# Mutations in a nanobody designed against methylmalonyl-CoA epimerase

The surface of methylmalonyl-CoA epimerase covered by the starting nanobody combined a loop of charged and hydrophobic residues with neighbouring strands and short helices. CDR1 and CDR2 lay against the loop, while CDR3 reached across to an area rich in lysine.

Target sequence: MKLEHIGIAVKDLAASNELFASLLGRAHYKIEAVESEGVSTSFFMAGESKIELLEASRADSPIAKFIEKRGEGIHHLAFEVEDIEAEMKRLQAEGYRLLNETPKRGADNKLICFLHPKSSNGVLVELCQSIKD

Starting nanobody: QVQLVETGGGLVQPGGSLRLSCAASGFTFSDNWMGWARQVPGKGLEWVSYIGPKGTTYYQDSVKGRFTISRDNAKSTVYLQMNSLKPEDTAVYYCATEQWTSPYGPYEESWGQGTQVTVSS

Predicted structure:
Amino acid sequence: MKLEHIGIAVKDLAASNELFASLLGRAHYKIEAVESEGVSTSFFMAGESKIELLEASRADSPIAKFIEKRGEGIHHLAFEVEDIEAEMKRLQAEGYRLLNETPKRGADNKLICFLHPKSSNGVLVELCQSIKD
Amino acid sequence: QVQLVETGGGLVQPGGSLRLSCAASGFTFSDNWMGWARQVPGKGLEWVSYIGPKGTTYYQDSVKGRFTISRDNAKSTVYLQMNSLKPEDTAVYYCATEQWTSPYGPYEESWGQGTQVTVSS
């Protein structure tokens, strides 16, 4: 496993894009909309890992609900794996609670699965695998 | 509104069995994870077992092999079969559901009122 990205919930994507461009010394390289979730995502490189800024594009977005309850801040950590189904089986056998029974499609052409935060010290953890084809 | 109603608790001798039931309403039962948690006297609330929409199950180590979670989606009911009960299983047992509407949203928990299980000689 290696750290693929950190997701950060923000209220104003344009303002936070300027903030993180200054902080990281480079601008975001992509914005991707996840219309089904009402989320716009900016992607920054931070070494071999990414920073993903997440903005709600509508009031009923899950990101809007997250910010209402917890404010802006770190939303999740994501780890890249080579075989997400094998890792899910291993983690389940070791007693980690998975939120997904099967992998699902996420942003950035990934298959994803989440661990329940109670399995990981209150941190939402994502497993992700790059989709080929 | 989500409603979860537990039944089936009671007094039982060590080594005995009980089956808990939880009738659920106010949400799409078949799409959601269901579970049981317990409040042990003098300790905090702890999760006991979870079951997913497609039947994937999880158990706390202390109950593995003794307890079986199951669900009946047609009746919107989740069950906990408790065998080989020990005094340490004495607790109020709560039915719960935990929901993730998306990978980006907070999870939300809803709980029943609980049912007492007492394991005593």
């Amino acid at each position: 496993m290696k750290l693929e990205h950190i997701g950060i919930a923000v209220k104003d994507l344009a303002a936070s894009n300027e903030l993180f461009a200054s902080l990281l010394g480079r601008a975001h390289y992509k914005i991707e909309a996840v219309e089904s979730e009402g989320v716009s995502t900016s992607f920054f490189m931070a070494g071999e890992s990414k920073i993903e800024l997440l903005e709600a594009s509508r009031a009923d977005s899950p990101i809007a609900k997250f910010i209402e309850k917890r404010g802006e801040g770190i939303h999740h950590l994501a780890f890249e794996v080579e075989d997400i189904e094998a890792e899910m089986k291993r983690l389940q056998a070791e007693g980690y609670r998975l939120l997904n029974e099967t992998p699902k499609r996420g942003a950035d052409n990934k298959l994803i699965c989440f661990l329940h935060p109670k399995s990981s010290n209150g941190v939402l953890v994502e497993l992700c695998q790059s989709i080929k084809d | 509104q989500v409603q979860l109603v537990e039944t089936g608790g009671g007094l039982v001798q060590p080594g005995g069995s009980l089956r808990l039931s939880c009738a659920a309403s106010g949400f799409t039962f078949s799409d959601n994870w269901m579970g049981w948690a317990r409040q042990v006297p003098g300790k905090g609330l702890e999760w006991v077992s979870y079951i997913g929409p497609k039947g994937t199950t999880y158990y706390q180590d202390s109950v593995k092999g003794r307890f079986t979670i199951s669900r009946d989606n047609a009746k919107s009911t989740v069950y906990l079969q408790m065998n080989s009960l020990k005094p340490e299983d004495t607790a109020v047992y709560y039915c719960a559901t935990e929901q993730w509407t998306s990978p980006y949203g907070p999870y939300e928990e809803s709980w029943g009122q609980g049912t007492q299980v007492t394991v005593s000689s």

Residues were numbered sequentially along each chain, without an antibody numbering scheme. All complex structures were predicted, and effects on binding were computed from them rather than measured. Each mutant was built from, and compared with, the best design so far, called the working design.

## Gly52Phe and Tyr107Gly

Phenylalanine in place of Gly52 in CDR2, together with glycine in place of Tyr107 in CDR3, was predicted to be harmful. Gly52 had only grazed the target's Glu101, whereas Tyr107 had rested on its His116 and Lys118. The mutant could not be placed reliably on the target. Added bulk at one site or the missing ring at the other might have been responsible.

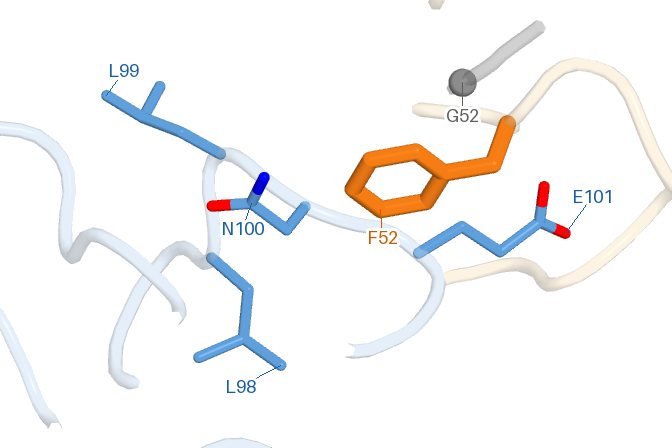
Phenylalanine in place of Gly52 near the target's Leu98 to Glu101, with the old side chain gray, the new one orange and target residues blue. Here and below, any dashes link polar atoms that lie close in one sampled model; the description keeps to bonds found in a majority of the models.

## Tyr58Phe

Predicted affinity fell with phenylalanine in place of Tyr58 in CDR2. Both rings lay against the target's Gln92, Tyr96 and Arg97, but only tyrosine formed a hydrogen bond to the backbone of its Leu98. Since the residues differ by a single hydroxyl, that bond probably accounted for the difference.

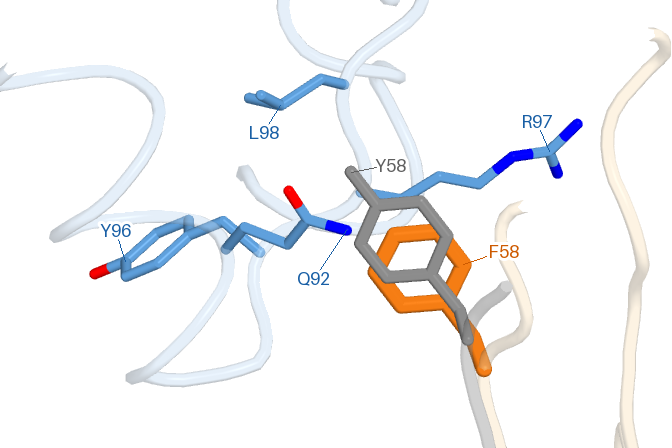
Phenylalanine in place of Tyr58, with the target's Gln92, Tyr96, Arg97 and Leu98.

## Glu98Gln

Glutamine in place of Glu98 in CDR3 brought a predicted loss. The neutral amide kept a hydrogen bond to the target's His116 but gave up the salt bridges to its Arg97 and Lys118. The binder's Glu108 also parted from the target's Lys69. Removing the charge without supplying any new contact was the likely cost.

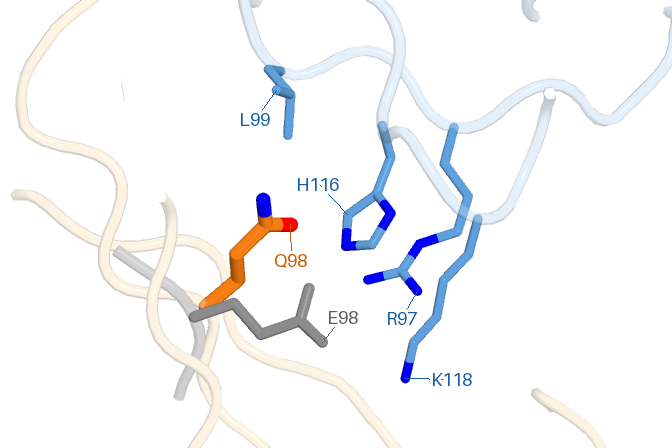
Glutamine in place of Glu98, with the target's Arg97, His116 and Lys118.

## Pro106Val

Valine in place of Pro106 in CDR3 was predicted to be harmless, though no improvement, and was not retained. Similar in size to proline, it still touched the target's Lys65 and Phe66 but no longer its Lys69. Changes elsewhere appeared to balance: the binder's Trp100, for example, exchanged the target's Pro117 for Phe114.

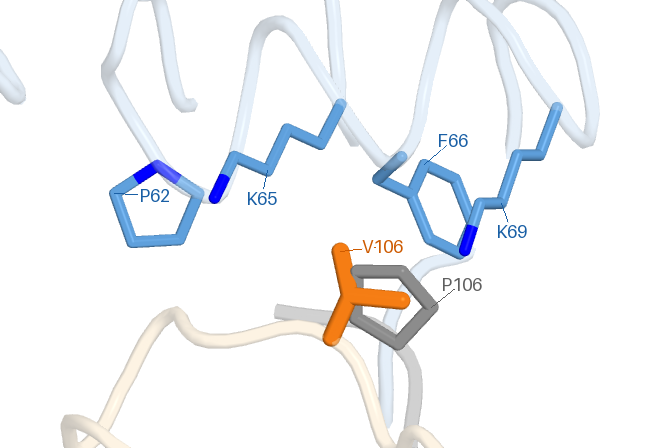
Valine in place of Pro106, with the target's Pro62, Lys65, Phe66 and Lys69.

## Trp33Glu and Tyr104Leu

Combining glutamate in place of Trp33 in CDR1 with leucine in place of Tyr104 in CDR3 was predicted to diminish binding. Glutamate traded the indole's packing against the target's Leu99 and Glu101 for a salt bridge to Arg97. Leucine preserved much of tyrosine's role, including contact with the target's Glu37 and a backbone hydrogen bond to His75. Binder residues 54 to 56 lost their backbone hydrogen bonds to the target's Glu101, but neither mutation could be blamed individually.

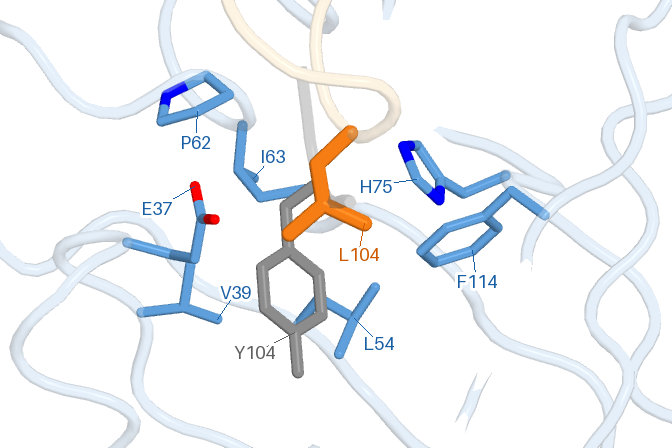
Leucine in place of Tyr104, with target residues including Glu37, Pro62, Ile63, His75 and Phe114.

## Tyr50Leu and Glu98Asp

A predicted loss followed from leucine in place of Tyr50 in CDR2 and aspartate in place of Glu98. Both original residues had engaged the target's Arg97, one by packing and the other by a salt bridge. No dependable pose emerged, so the new contacts were unknown. Shortening both side chains may have left the arginine poorly supported.

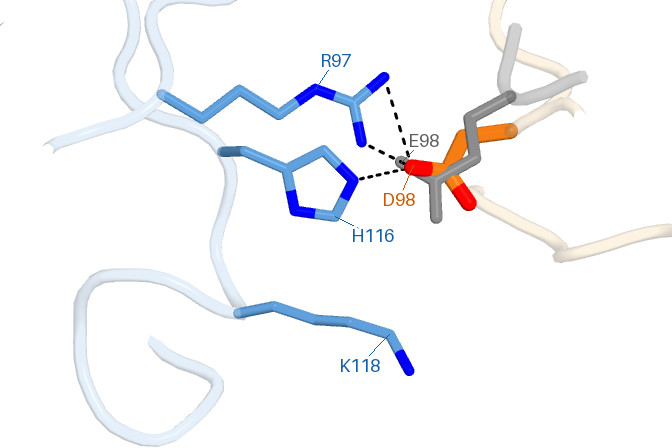
Aspartate in place of Glu98, with the target's Arg97, His116 and Lys118.

## Thr56Lys

With lysine in place of Thr56 in CDR2, predicted affinity was essentially unchanged, and threonine was kept. Threonine had hydrogen-bonded to the target's Glu101 through both backbone and side chain. Lysine formed no salt bridge there and instead leaned on the target's Gln92, while the binder's Lys54 and Gly55 also released Glu101. The contacts did not explain why these losses were tolerated.

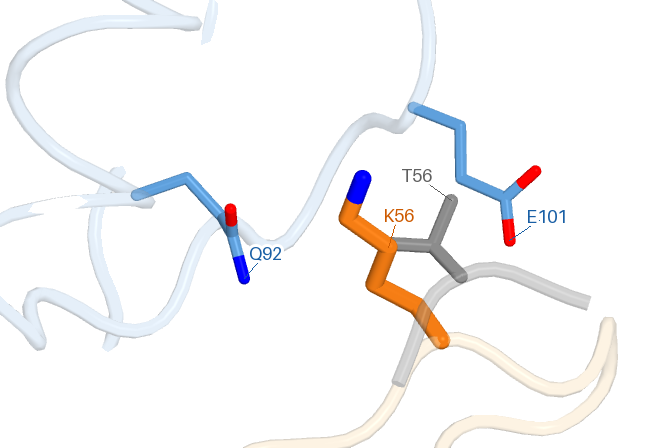
Lysine in place of Thr56, with the target's Gln92 and Glu101.

## Pro106Asp

Aspartate in place of Pro106 made little predicted difference and was set aside. Packing against the target's Lys65, Phe66 and Lys69 gave way to a salt bridge with its Arg70. An acid suited this basic patch and may have compensated for the lost packing.

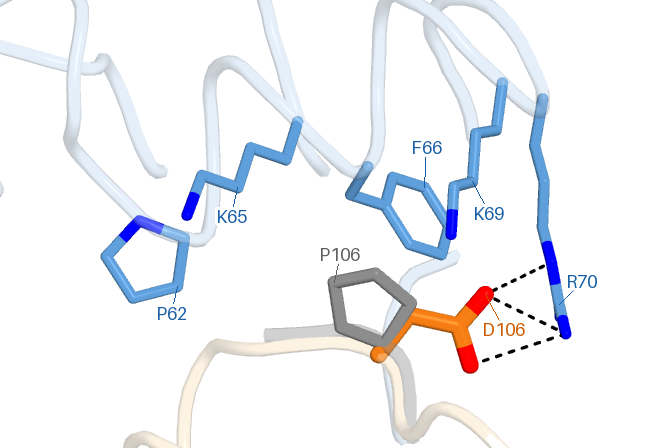
Aspartate in place of Pro106, with the target's Pro62, Lys65, Phe66, Lys69 and Arg70.

## Pro53Leu and Gly55Arg

Leucine in place of Pro53 and arginine in place of Gly55, both in CDR2, were together predicted to be harmful. Proline had brushed the target's Glu101, and the glycine backbone had hydrogen-bonded to it. The mutant's position on the target was uncertain. Proline and glycine often shape tight turns, so replacing both may have distorted the loop despite the complementary charge of arginine.

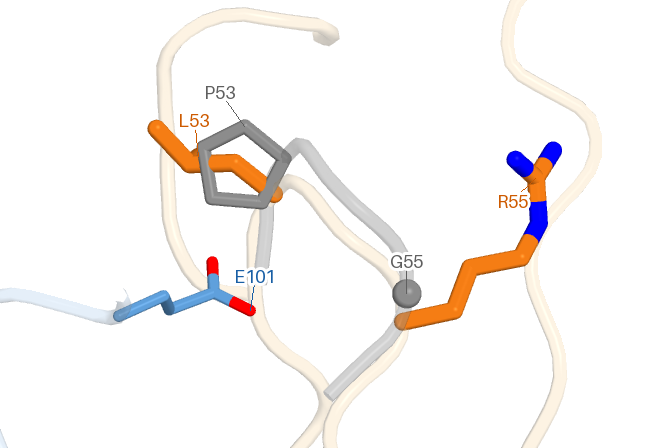
Leucine in place of Pro53 and arginine in place of Gly55, with the target's Glu101.

## Pro106Gly

Glycine in place of Pro106 lowered predicted affinity. Proline's contacts with the target's Lys65, Phe66 and Lys69 vanished with no lasting substitute. The binder's Trp100 also left the target's Pro117, and its Glu108 left Lys69. As valine and aspartate had been tolerated, the lack of any side chain may have made CDR3 too flexible.

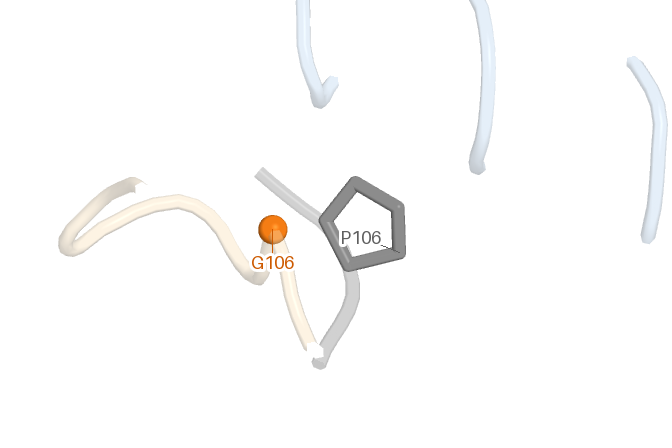
Glycine in place of Pro106, with the old binder laid onto the new pose and no target residue near enough to be drawn.

## Tyr50Arg

Arginine in place of Tyr50 was predicted to diminish binding. Like tyrosine, it lay against the target's Arg97, but it brought a second positive charge close to that residue. Repulsion was the simplest explanation.

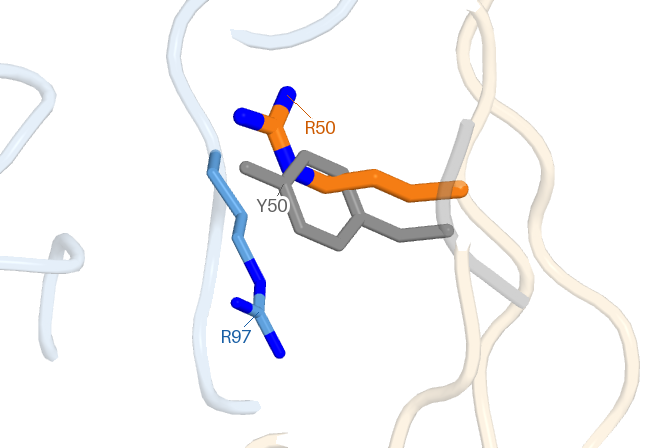
Arginine in place of Tyr50, with the target's Arg97.

## Trp33Phe

Phenylalanine in place of Trp33 was predicted to be neutral and was not carried forward. The smaller ring kept contact with the target's Leu99 but not its Glu101. The binder's Tyr50 gained a hydrogen bond to the target's Arg97 and its Thr56 reached Gln92, while its Glu108 lost the bridge to Lys69. Either aromatic ring appeared adequate here.

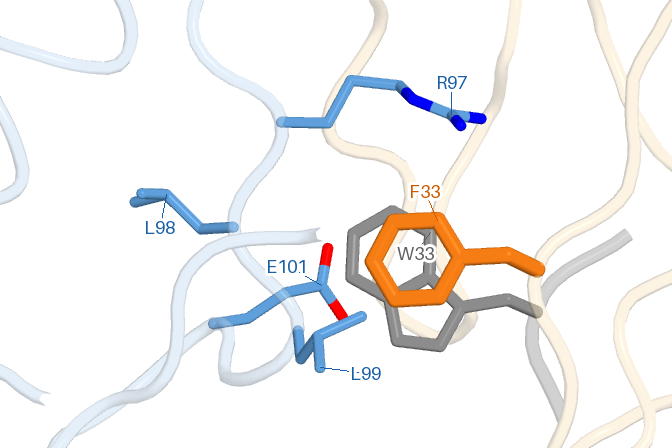
Phenylalanine in place of Trp33, with the target's Arg97, Leu98, Leu99 and Glu101.

## Ser102Lys

Predicted affinity fell when CDR3 carried lysine in place of Ser102. Serine had hydrogen-bonded to the target's Glu37 and touched its Pro62. Although lysine might in principle pair with that glutamate, no trustworthy pose was obtained. The long side chain may not have fitted, or may have been repelled by the target's nearby Lys104.

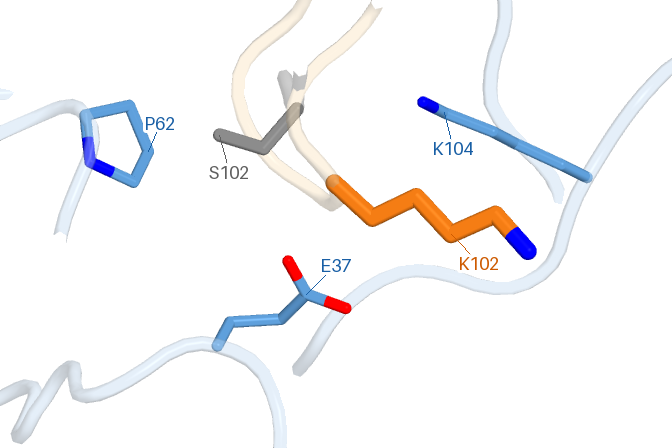
Lysine in place of Ser102, with the target's Glu37, Pro62 and Lys104.

## Trp100Asn and Pro103Ile

Asparagine in place of Trp100 and isoleucine in place of Pro103, both in CDR3, gave a predicted gain, and this mutant became the working design. Tryptophan had covered the target's Leu99, Pro117 and Leu124, whereas asparagine only skimmed Leu99. Proline had touched the target's Phe114; isoleucine instead met its Val34, Glu37, Lys104 and Gly106 and formed a backbone hydrogen bond to Glu37, plausibly through the amide hydrogen that proline lacks.

The surrounding loop rearranged. The binder's Thr101 gained a backbone hydrogen bond to the target's Lys104, its Tyr104 left His75, and its Pro106 moved from Lys65 onto Leu99 and Leu124. The benefit could be assigned only to the pair of mutations.

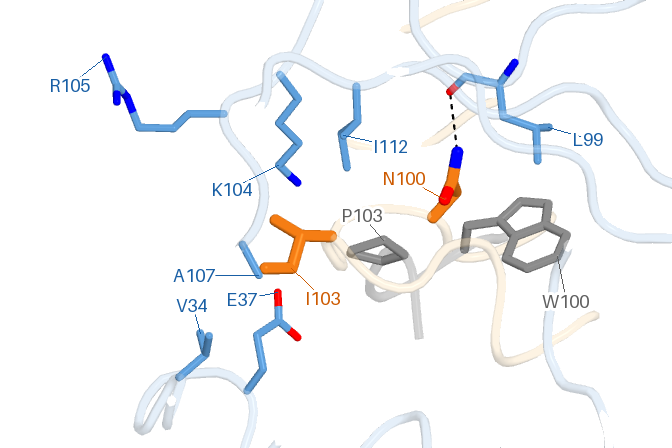
Isoleucine in place of Pro103 and asparagine in place of Trp100, with target residues including Val34, Glu37, Leu99 and Lys104.

## Pro106Ser

Serine in place of Pro106 was predicted to be helpful and was added to the working design. It abandoned proline's contacts with the target's Leu99 and Leu124 and made only a glancing one with Pro62. The binder's Tyr107, however, settled onto the target's Leu99 and hydrogen-bonded to His116, and its Tyr104 reached Pro62. Hydrogen bonds from the binder's Thr101 and Ser102 were lost, as was the contact of its Ile103 with the target's Val34. The gain was probably indirect, with serine letting the rearranged loop seat its tyrosines without being as flexible as glycine.

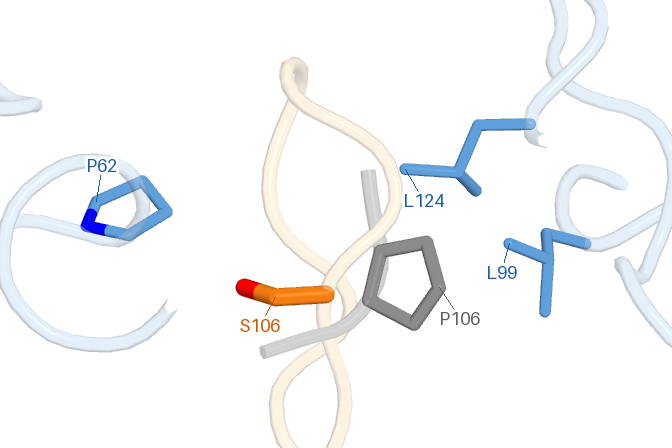
Serine in place of Pro106, with the target's Pro62, Leu99 and Leu124.

## Glu98Trp

Tryptophan in place of Glu98 was predicted to boost binding and was retained. Glutamate had formed a salt bridge with the target's Arg97 and a hydrogen bond to its His116. The indole instead lay against Arg97, and the new residue hydrogen-bonded to the backbone of the target's Leu98. The binder's Trp33 gained a bond to that backbone too, along with packing against Gln92 and Leu98, while its Tyr58 withdrew from Gln92, Arg97 and Leu98. Aromatic rings pair well with arginine, and tryptophan apparently repaid the lost charge as glutamine had not, although the two were tested in different backgrounds.

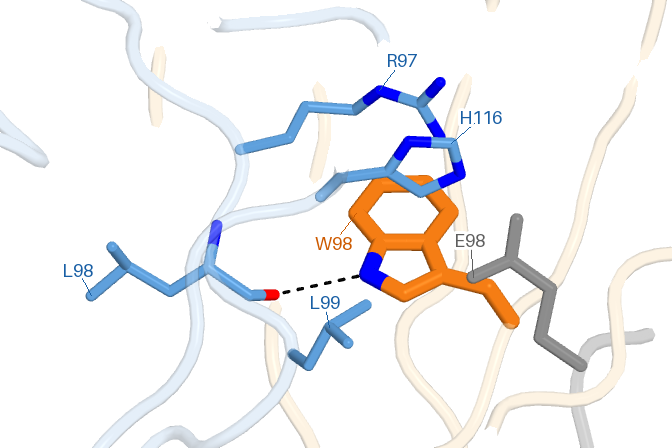
Tryptophan in place of Glu98, with the target's Arg97, Leu98, Leu99 and His116.

## The final design

The best design overall carried Trp98, Asn100, Ile103 and Ser106. Its interface was modelled with confidence, and it was predicted to bind far better than the starting nanobody.

Final nanobody: QVQLVETGGGLVQPGGSLRLSCAASGFTFSDNWMGWARQVPGKGLEWVSYIGPKGTTYYQDSVKGRFTISRDNAKSTVYLQMNSLKPEDTAVYYCATWQNTSIYGSYEESWGQGTQVTVSS

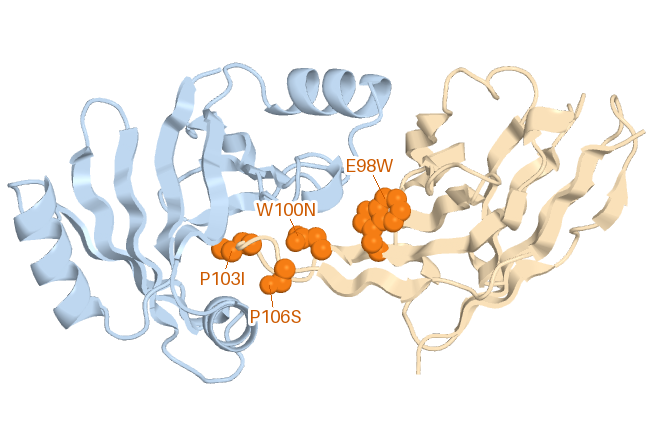
The whole final complex, with the target pale blue, the binder pale orange and side chains that differ from the start as orange spheres.

## What the predictions favored

The target's loop from Gly95 to Thr102 carried much of the final interface. Its Arg97 favored aromatic and acidic partners, supplied by the binder's Trp47, Tyr50, Trp98 and Glu109. The backbone of the target's Leu98 favored a hydrogen-bonding partner, first the binder's Tyr58 and later Trp33 and Trp98. The target's Glu101 was held by binder residues 54 to 56, although one mutant lost those bonds at no evident cost.

In CDR3, the predictions favored Ile103 against the target's Glu37 in combination with Asn100, which ultimately hydrogen-bonded to the target's own Asn100 and Lys104. Small polar residues suited binder positions 102 and 106, with Tyr104 resting on the target's Glu37, Val39 and Pro62, and Tyr107 on its Leu99, His116 and Pro117.

The predictions disfavored a positive charge at binder position 50, lysine at 102, glycine at 106, and removal of a charge or hydroxyl at 98 or 58 with nothing to replace its contacts. Bulky residues at 52, 53 and 55 were also suspect, but were tested only in double mutants.